# Side-chain recognition at the surface of ribonuclease VapC

Target, ribonuclease VapC from Rhizobiaceae: MRFMLDTNIVSAIVRDPRGKVFERLAEVGEQNVFISIITHGEVWYGVKKNGSEELARKVAAVTRRFYVAPLNLPVDQRYADIRQALRQGKNIGPNDLWIAAHALVLDAVLVTNNESEFSRVPGLKIENWLR

Starting minibinder, 94 residues: MDKEGYLREKEEIVEELYRVYKKALPELSDEEARREAEHIVNHAASSFIVAGKGTDALVEDNVQVIRDMGTPPEDVEEGRRILLKFKEVWKKYQ

Folding the sequences together gives this model.
């Protein structure tokens, strides 16, 4: 089983390296855990915006542990399907929609603490490792 | 699949990379070097699992992780050779 961590979960590891997320990581096996290139970009934008060299080192140490999955076909088609299906009601954030599509195409469980947003995505498997 | 055989050969790969890191980055403690060797092998396995295949291009992505540790170029080449071996181990047990 494959687990994709979202941006908030990666940030939680950076803040608490031996917390609940690390316990679950050990249980599922680190080789089964990865992140989307979208998440990697969001995390590094946060680093660039902050400007702290200490934060950059911490983020680098955490993110180098996880394979960064590229966006390939047919993530674009899945993105379009989800966006169309959810056009009524509140929008999912733009990058979160790409992350959801990415997880679906890779048949991965999305690990997130934003269950209310992602639960609206049909067929998406969700776990919350901060609960 | 032969899960015990895979785990044994994977651990042999970790041991080889541990020795590379101990030689290349002598400031690392034994525990740190083993942890980094485990991390890179798991990172490589994850890339193969996500892609559904082991390729030389994926190995190169993983070699960059070794390089990012500050590993000298000649030791990066040894790390590449070991990760290419791991790719074959991973493929063997699929």
């Amino acid at each position: 089983m494959r687990f994709m961590l979202d941006t908030n979960i990666v940030s939680a590891i950076v803040r608490d390296p031996r917390g609940k997320v690390f316990e679950r990581l050990a249980e599922v096996g680190e080789q089964n855990v990865f992140i989307s290139i979208i998440t990697h970009g969001e995390v590094w934008y946060g680093v660039k915006k902050n400007g702290s060299e200490e934060l950059a080192r911490k983020v680098a140490a955490v993110t180098r542990r996880f394979y960064v999955a590229p966006l390939n076909l047919p993530v674009d088609q899945r993105y379009a399907d989800i966006r169309q299906a959810l056009r009524q009601g509140k929008n999912i954030g733009p990058n979160d929609l790409w992350i959801a599509a990415h997880a679906l195409v890779l048949d991965a469980v999305l690990v997130t603490n934003n269950e209310s947003e992602f639960s609206r995505v049909p067929g998406l498997k969700i776990e919350n490792w901060l609960r | 699949m032969d899960k015990e055989g895979y785990l044994r050969e994977k651990e042999e790969i970790v041991e080889e990379l541990y020795r590379v890191y101990k030689k290349a980055l002598p400031e690392l403690s034994d525990e740190e070097a083993r942890r980094e060797a485990e991390h890179i092998v798991n990172h490589a396995a994850s890339s193969f699992i996500v892609a559904g295949k082991g390729t030389d291009a994926l190995v190169e992505d993983n070699v960059q992780v070794i390089r990012d540790m500050g590993t000298p170029p000649e030791d990066v080449e040894e790390g590449r050779r070991i990760l290419l071996k791991f790719k074959e181990v991973w493929k063997k047990y699929q």

The site on the target combines helical residues (Glu30, Gln31, Asn32, Arg64, Arg65, Leu106), a strand residue (Arg2) and loop residues (Val33, Phe34, Phe66, Tyr67, Val68, Ala69). The binder meets it mainly through helix 2, with support from helices 1 and 3.

All structures and binding outcomes here are computed, and none is measured. Each candidate carries mutations in the binder, made on the best design so far and compared with it.

## 1. p.Gly54Ala + p.Met69Ile

In a word, the prediction for this candidate is better. Loop position 54 has no steady target contact as glycine or alanine, and helix 3 position 69 rests against the target's Arg64 as methionine or isoleucine. Alanine may stiffen the loop, but the contacts do not explain the gain. Both mutations are carried forward.

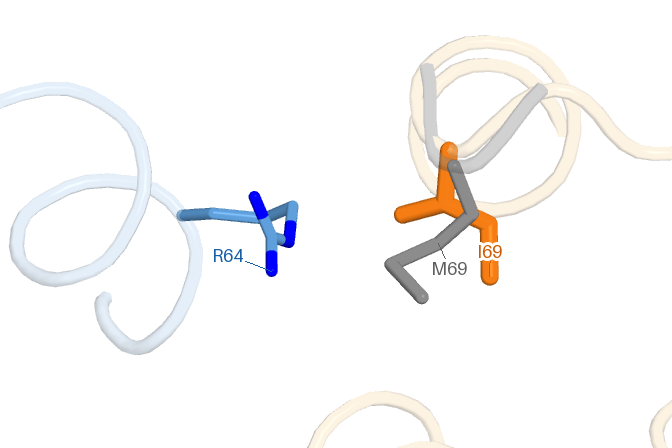
The p.Met69Ile mutation beside the target's Arg64, with the old side chain gray, the new one orange and the target blue. Each close-up shows one of several predicted models, with close polar atoms joined by dashes; some don't hold up in repeat predictions, and the text doesn't count them.

## 2. p.His39Arg + p.Val50Ala

With these mutations, predicted binding drops sharply. On helix 2, His39 lies against the target's Arg65, and Val50 against its Phe34, Tyr67 and Leu106. No reliable binding arrangement emerges afterward. Arginine may be repelled by Arg65, while alanine offers less surface to the hydrophobic patch. Neither is kept.

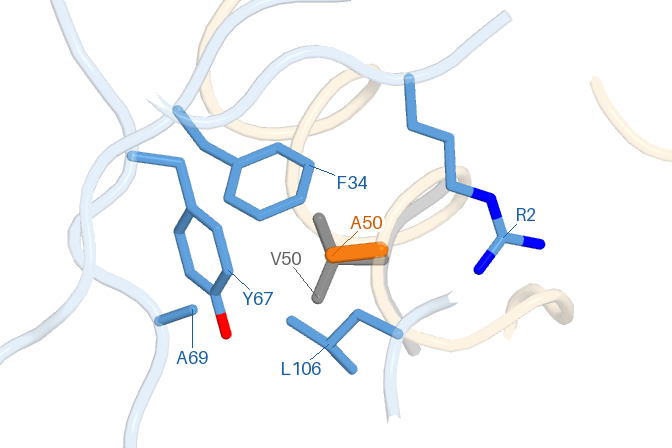
The p.Val50Ala mutation with the target's Phe34, Tyr67 and Leu106.

## 3. p.Ser46Gln + p.Val65Ile

This candidate is modelled as binding far more weakly than the best design so far. Ser46 on helix 2 hydrogen-bonds to the backbone of the target's Gln31, and Val65 on helix 3 touches its Arg64. Both replacements are larger and may crowd the interface, although the complex is too uncertain to show this. The pair is dropped.

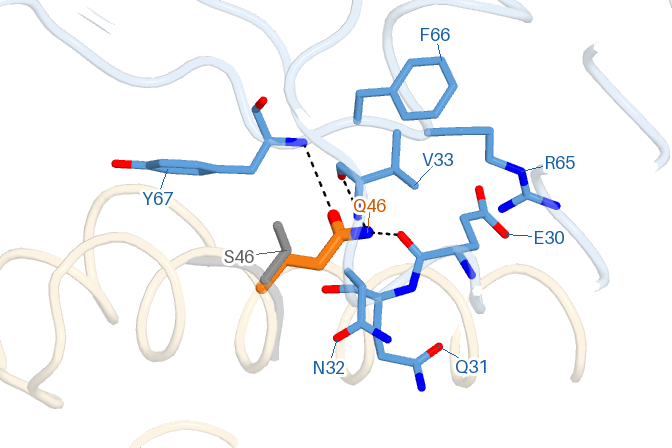
The p.Ser46Gln mutation near the target's Gln31, Asn32 and Val33.

## 4. p.Lys10His + p.Val50Leu

Against the best design so far, this variant is probably the weaker binder, and it is set aside. Lys10 on helix 1 hydrogen-bonds to the target's Gln31, which the shorter histidine may not reach. Leucine keeps position 50 hydrophobic but changes its size and branching. Without a dependable placement, neither effect can be confirmed.

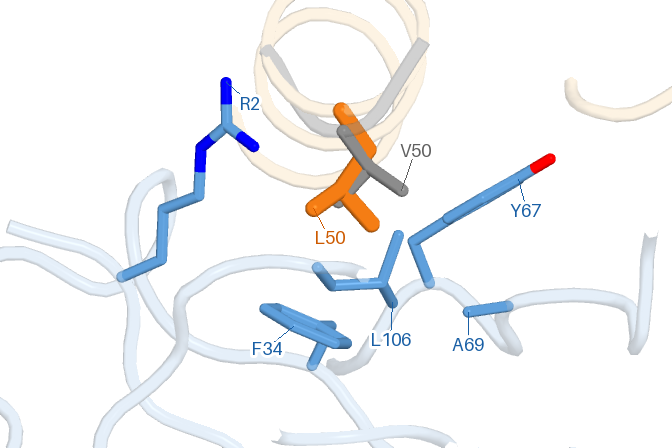
The p.Val50Leu mutation with the target's Phe34, Tyr67 and Leu106.

## 5. p.Asn42Gln + p.Val50Met

The model suggests that this pair greatly diminishes binding. Asn42 on helix 2 sits against the target's Glu30 and Gln31. Both mutations lengthen a side chain, and the resulting complex is unresolved. Smaller and larger residues at position 50 have now accompanied losses, hinting that the patch suits valine's shape. Both mutations are discarded.

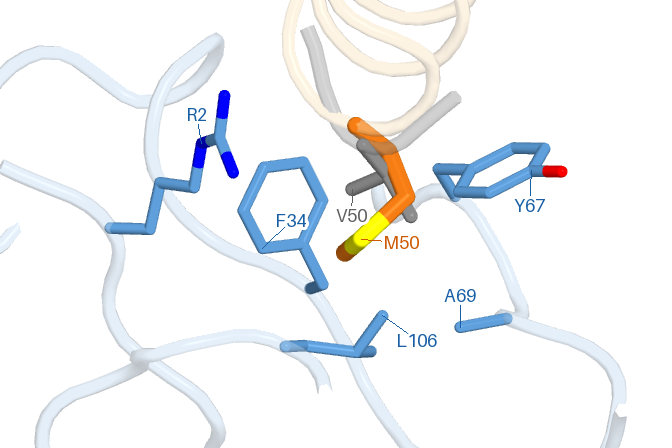
The p.Val50Met mutation facing the target's Phe34, Tyr67 and Leu106.

## 6. p.Glu36Asp + p.Leu58Ile

By the model's estimate, these mutations probably lower affinity a great deal. Glu36 on helix 2 forms a salt bridge with the target's Arg64, while Leu58 on helix 3 only grazes its Tyr67. Aspartate keeps the charge with less reach, and isoleucine is less suited to a helix than leucine. No trustworthy complex results, and neither is retained.

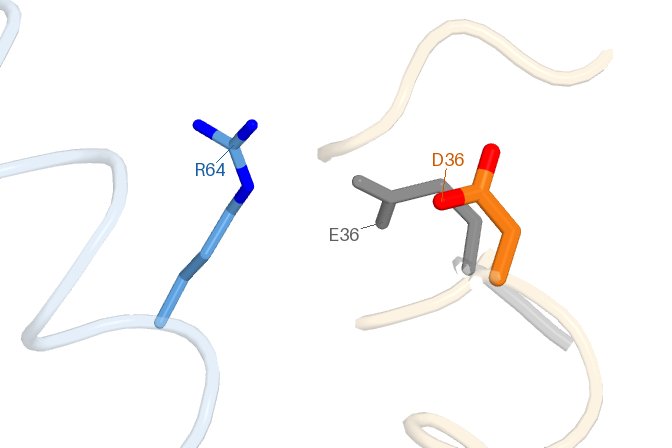
The p.Glu36Asp mutation beside the target's Arg64.

## 7. p.Glu36Leu + p.Val65Lys

The predicted verdict, in short, is much worse. Both original residues meet the target's Arg64. Leucine removes its acidic partner and lysine brings a like charge nearby, a plausible reason why the binder finds no convincing position. The pair is rejected.

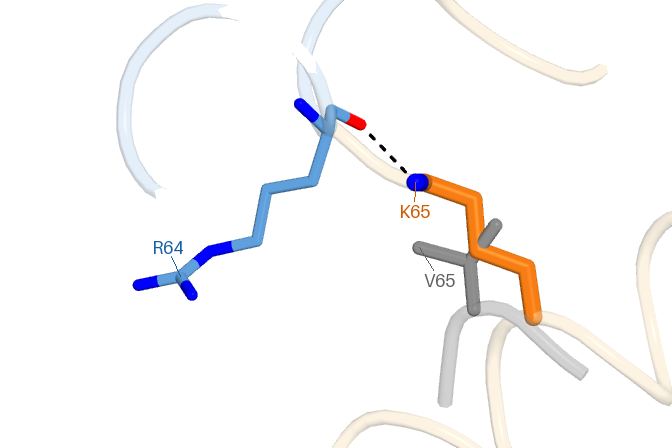
The p.Val65Lys mutation beside the target's Arg64.

## 8. p.Glu36Asn + p.Ile49Leu

Computed binding falls steeply with this pair, which is not kept. Asparagine cannot form the salt bridge to the target's Arg64. Ile49 on helix 2 lies against the target's Arg2 and Gln31, with a backbone hydrogen bond to Arg2, and leucine may fit there differently despite its equal size. The new contacts cannot be assigned.

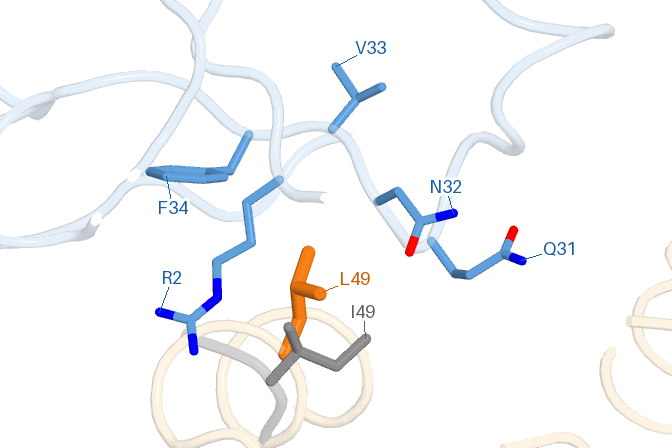
The p.Ile49Leu mutation near the target's Arg2 and Gln31.

## 9. p.Glu36Phe + p.Ile49Val

This candidate is expected to bind more weakly than the best design so far. The binder takes up a different position: Phe36 has no lasting target contact, and Val49 meets the target's Glu30, Arg65 and Phe66 in place of Arg2 and Gln31. Losing the salt bridge may free the helix to move. Neither mutation goes forward.

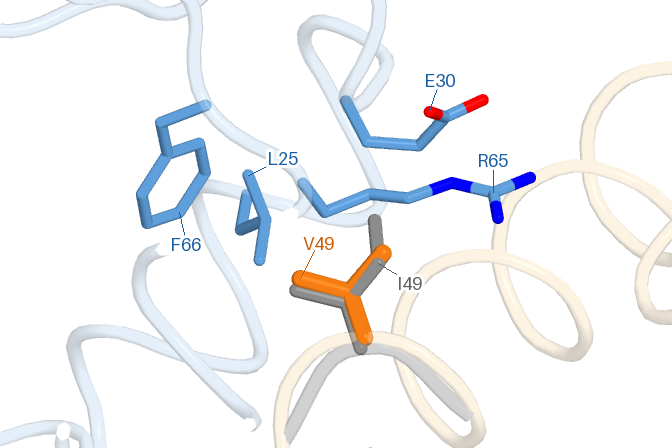
The p.Ile49Val mutation near the target's Glu30, Arg65 and Phe66, with the old binder laid onto the new pose.

## 10. p.Ser47Thr + p.Ile49Asn

Beside the best design so far, this variant is predicted to be much the weaker binder. Ser47 on helix 2 lies against the target's Tyr67, where threonine adds a branch. Asparagine makes position 49 polar, giving up hydrocarbon that meets the target's Arg2 and Gln31. The binder's placement becomes uncertain, and both mutations are dropped.

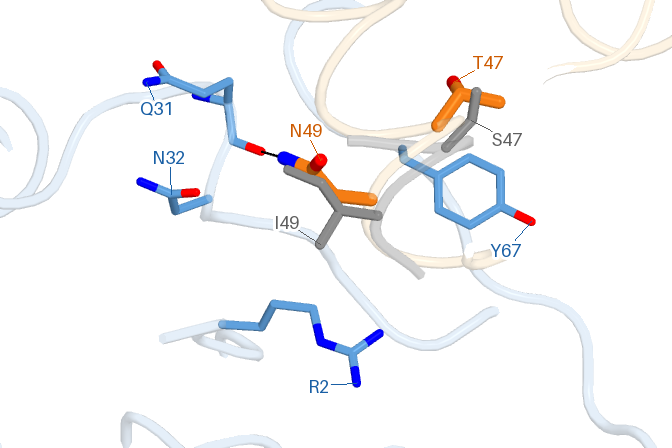
The p.Ile49Asn and p.Ser47Thr mutations with the target's Arg2, Gln31 and Tyr67.

## 11. p.Ile40Leu + p.Ile69Met

According to the model, this pair likely enhances binding. Position 40 on helix 2 makes no steady target contact before or after, restored Met69 still meets the target's Arg64, and Ile49 loses its packing against the target's Arg2. These contacts leave the gain unexplained, though leucine may stabilize the helix. Both residues at position 69 have now featured in gains. This candidate becomes the best design so far.

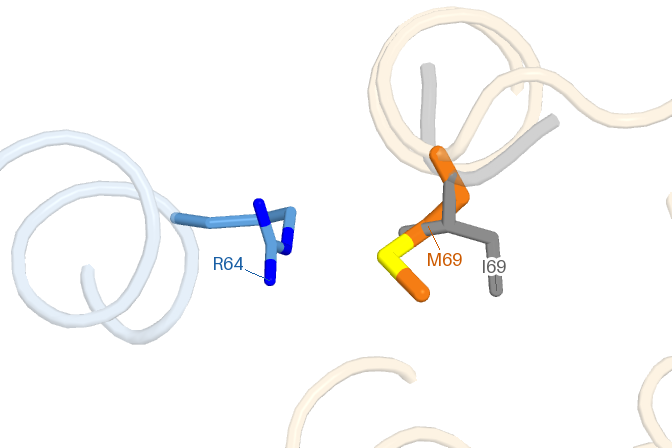
The p.Ile69Met mutation beside the target's Arg64.

## 12. p.Lys10Gln + p.Ile49Val

In the model, these mutations probably cut affinity severely. Lys10 now only brushes the target's Gln31, while Ile49 rests against it. Glutamine removes a charge and valine removes a methyl group, and no credible complex remains. Every replacement of Ile49 has accompanied a loss, suggesting that its exact shape matters. The pair is discarded.

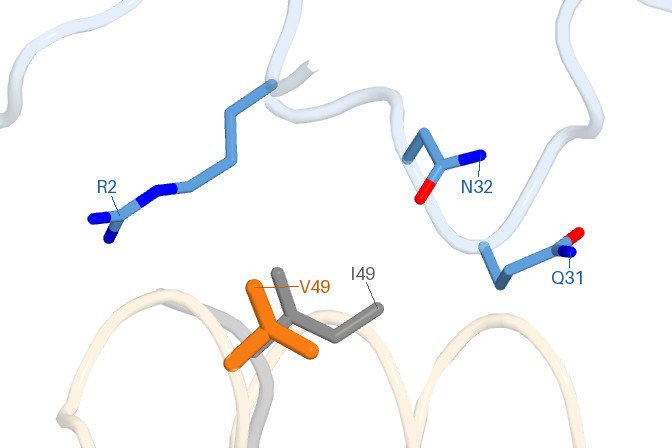
The p.Ile49Val mutation near the target's Arg2, Gln31 and Asn32.

## 13. p.His39Lys + p.His43Arg

Put in a word, the predicted effect is neutral. Lys39 still meets the target's Arg65 but loses histidine's hydrogen bond to its Glu30. On helix 2, Arg43 retains histidine's hydrogen bond to the target's Phe66 backbone and its packing on Phe66 and Tyr67. It also bonds to the Arg64 backbone and touches Arg65.

Elsewhere, Ile49 and Leu58 gain packing on the target's Arg2 and Tyr67, respectively, while Ser46 loses its bond to the target's Gln31 backbone. Gains and losses may cancel. The best design so far stands.

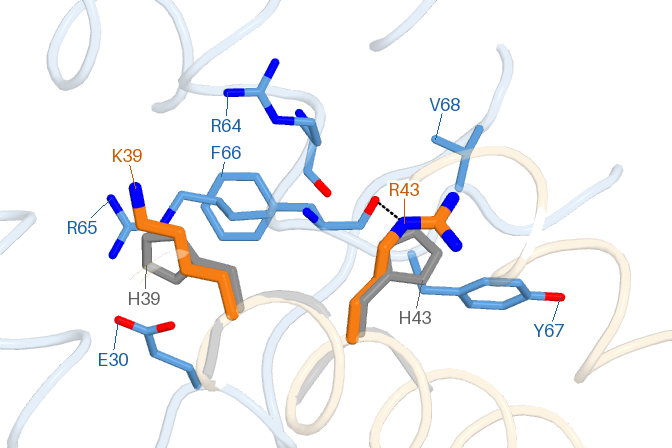
The p.His43Arg and p.His39Lys mutations with the target's Glu30, Arg64, Arg65, Phe66 and Tyr67.

## 14. p.Ser46Thr + p.Leu58Phe

Modelled binding goes down markedly here. Ser46 hydrogen-bonds to the target's backbone at Gln31 and Val33. Threonine keeps the hydroxyl but, like glutamine earlier, may be too bulky for so close an approach. Phenylalanine also enlarges position 58, near the target's Tyr67. The complex is too doubtful to separate these effects, and neither mutation is kept.

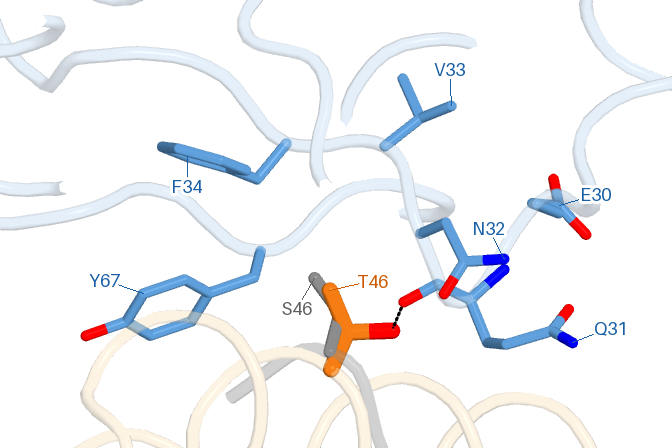
The p.Ser46Thr mutation near the target's Gln31 and Val33.

## 15. p.Lys10Arg + p.Glu36Gln

This candidate is computed to bind less strongly than the best design so far. Arg10, like lysine, only skims the target's Gln31. Gln36 has glutamate's length without its charge, and the salt bridge to the target's Arg64 disappears. That is the likelier cause, even though Ile49 regains packing on the target's Arg2. The pair is set aside.

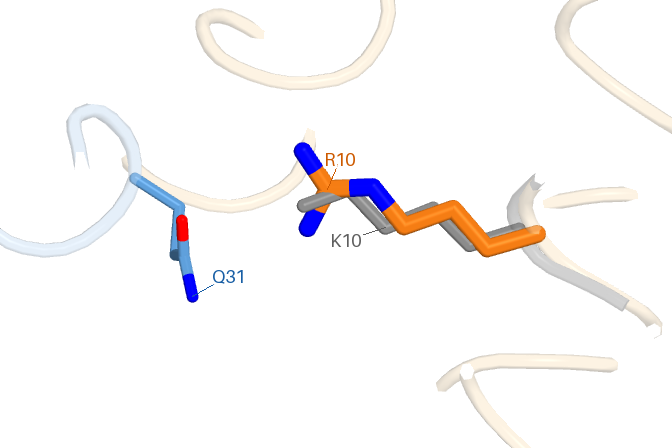
The p.Lys10Arg mutation beside the target's Gln31.

## 16. p.Glu36Asp + p.Asn42Asp

Relative to the best design so far, this variant is probably the poorer binder. Asp36 makes no steady target contact, suggesting that charge without reach is insufficient. Asp42 still meets the target's Glu30 and Gln31 but places a negative charge close to that of Glu30. Renewed packing of Ile49 on the target's Arg2 apparently does not compensate, and both mutations are dropped.

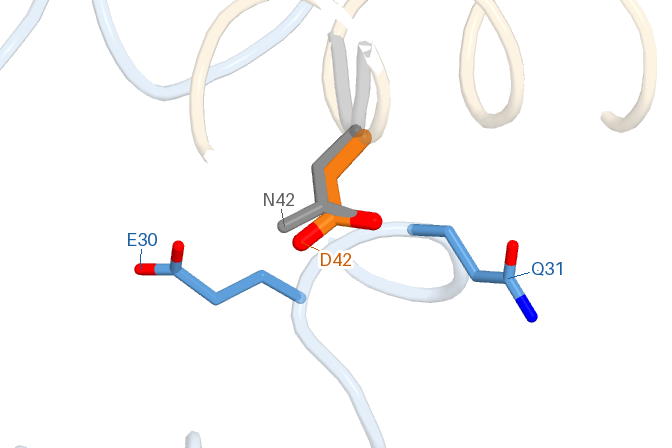
The p.Asn42Asp mutation beside the target's Glu30 and Gln31.

## 17. p.Ala45Leu + p.Ser47Ile

The model indicates that this pair likely weakens binding greatly. On helix 2, Ala45 touches the target's Gln31 and Ser47 its Tyr67. Both become larger and more hydrophobic, and no well-defined complex follows. Isoleucine shares threonine's branching near the backbone, which may fit poorly at position 47. Neither is retained.

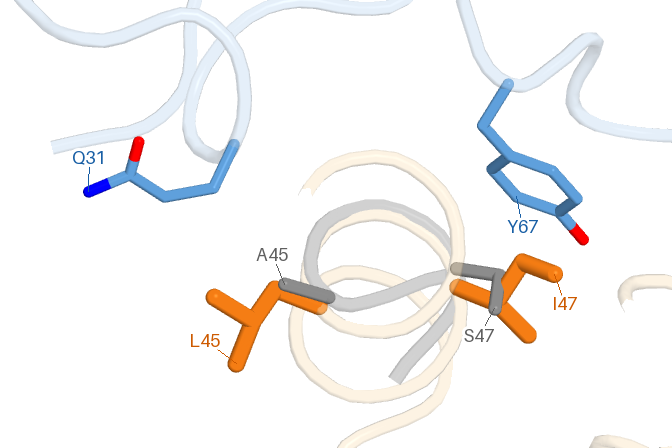
The p.Ala45Leu and p.Ser47Ile mutations with the target's Gln31 and Tyr67.

## 18. p.His43Arg + p.Ala45Arg

On the model's evidence, these mutations probably boost affinity greatly. Arg43 again extends histidine's contacts, hydrogen-bonding to the target's backbone at Arg64 and Phe66 and lying against Arg65, Phe66 and Tyr67. Its long side chain ends in a guanidinium group well suited to backbone carbonyls. Arg45 meets the target's Gln31 as alanine does, so that position can accommodate length. Ile49 and Leu58 gain packing on the target's Arg2 and Tyr67, respectively.

Unlike candidate 13, this one keeps His39, but neither arginine is tested alone, so the credit belongs to the pair. Both are carried forward.

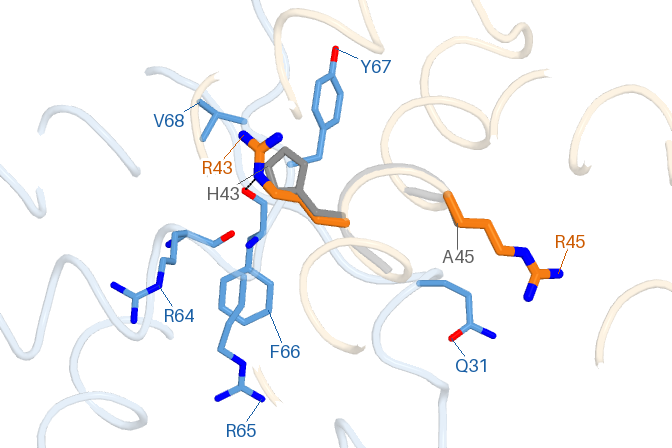
The p.His43Arg and p.Ala45Arg mutations with the target's Gln31, Arg64, Arg65, Phe66 and Tyr67.

## 19. p.Ser47Ile + p.Val50Ala

Summed up, the prediction is far worse. Both original residues meet the target's Tyr67, and Val50 also covers its Phe34 and Leu106. Adding bulk at one position while removing it at the other may spoil the fit to this patch, though the binder cannot be placed with confidence. The pair is rejected.

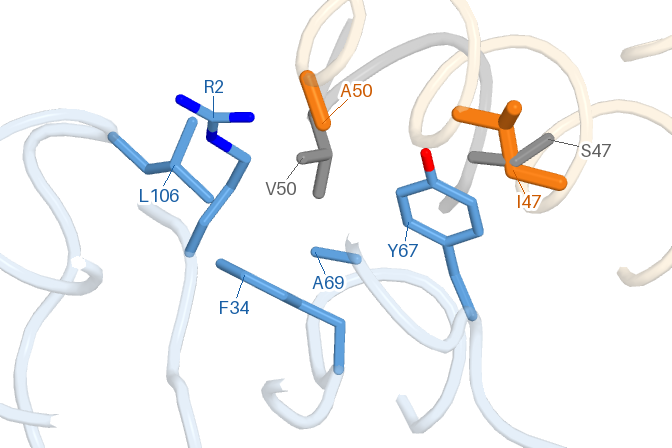
The p.Val50Ala and p.Ser47Ile mutations with the target's Phe34, Tyr67 and Leu106.

## What the target wants from a binder

The best design overall is candidate 18: MDKEGYLREKEEIVEELYRVYKKALPELSDEEARREAEHLVNRARSSFIVAGKATDALVEDNVQVIRDMGTPPEDVEEGRRILLKFKEVWKKYQ

It differs from the start by p.Ile40Leu + p.His43Arg + p.Ala45Arg + p.Gly54Ala. Its interface is modelled with confidence, and its predicted binding is far stronger.

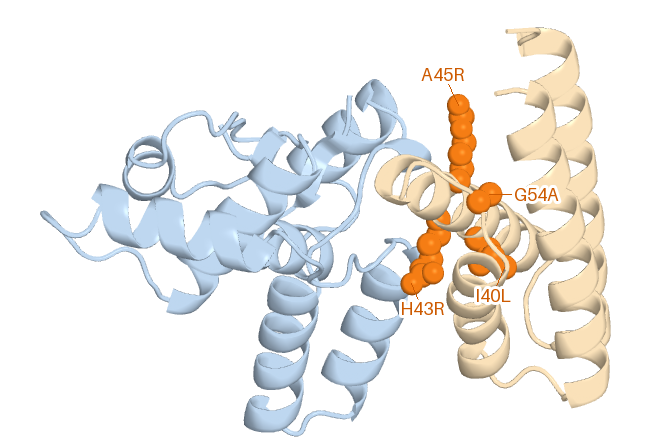
The final complex, with the target pale blue, the binder pale orange and side chains that differ from the start as orange spheres.

Because the mutations come in pairs, preferences at single positions are inferences. The predictions favor an interface carried by binder helix 2. At position 36 they favor glutamate, with both the charge and the reach to pair with the target's Arg64. They favor His39 and neutral Asn42 beside the target's Glu30, and Arg43 along its Arg64 to Tyr67 segment together with Arg45 at its Gln31.

Further along, they favor small serines at 46 and 47, against the target's Val33 backbone and Tyr67, respectively. Hydrophobic shape appears to matter for Ile49, against the target's Arg2 and Gln31, and for Val50, against its Phe34, Tyr67 and Leu106. Helix 3 adds nonpolar support, with Leu58 at the target's Tyr67 and Val65 and Met69 at its Arg64.

The predictions disfavor shortening or neutralizing Glu36, enlarging either serine, and reshaping Ile49 or Val50, even conservatively. They also argue against an acid at binder position 42 beside the target's Glu30, or a positive charge at binder position 65 beside the target's Arg64.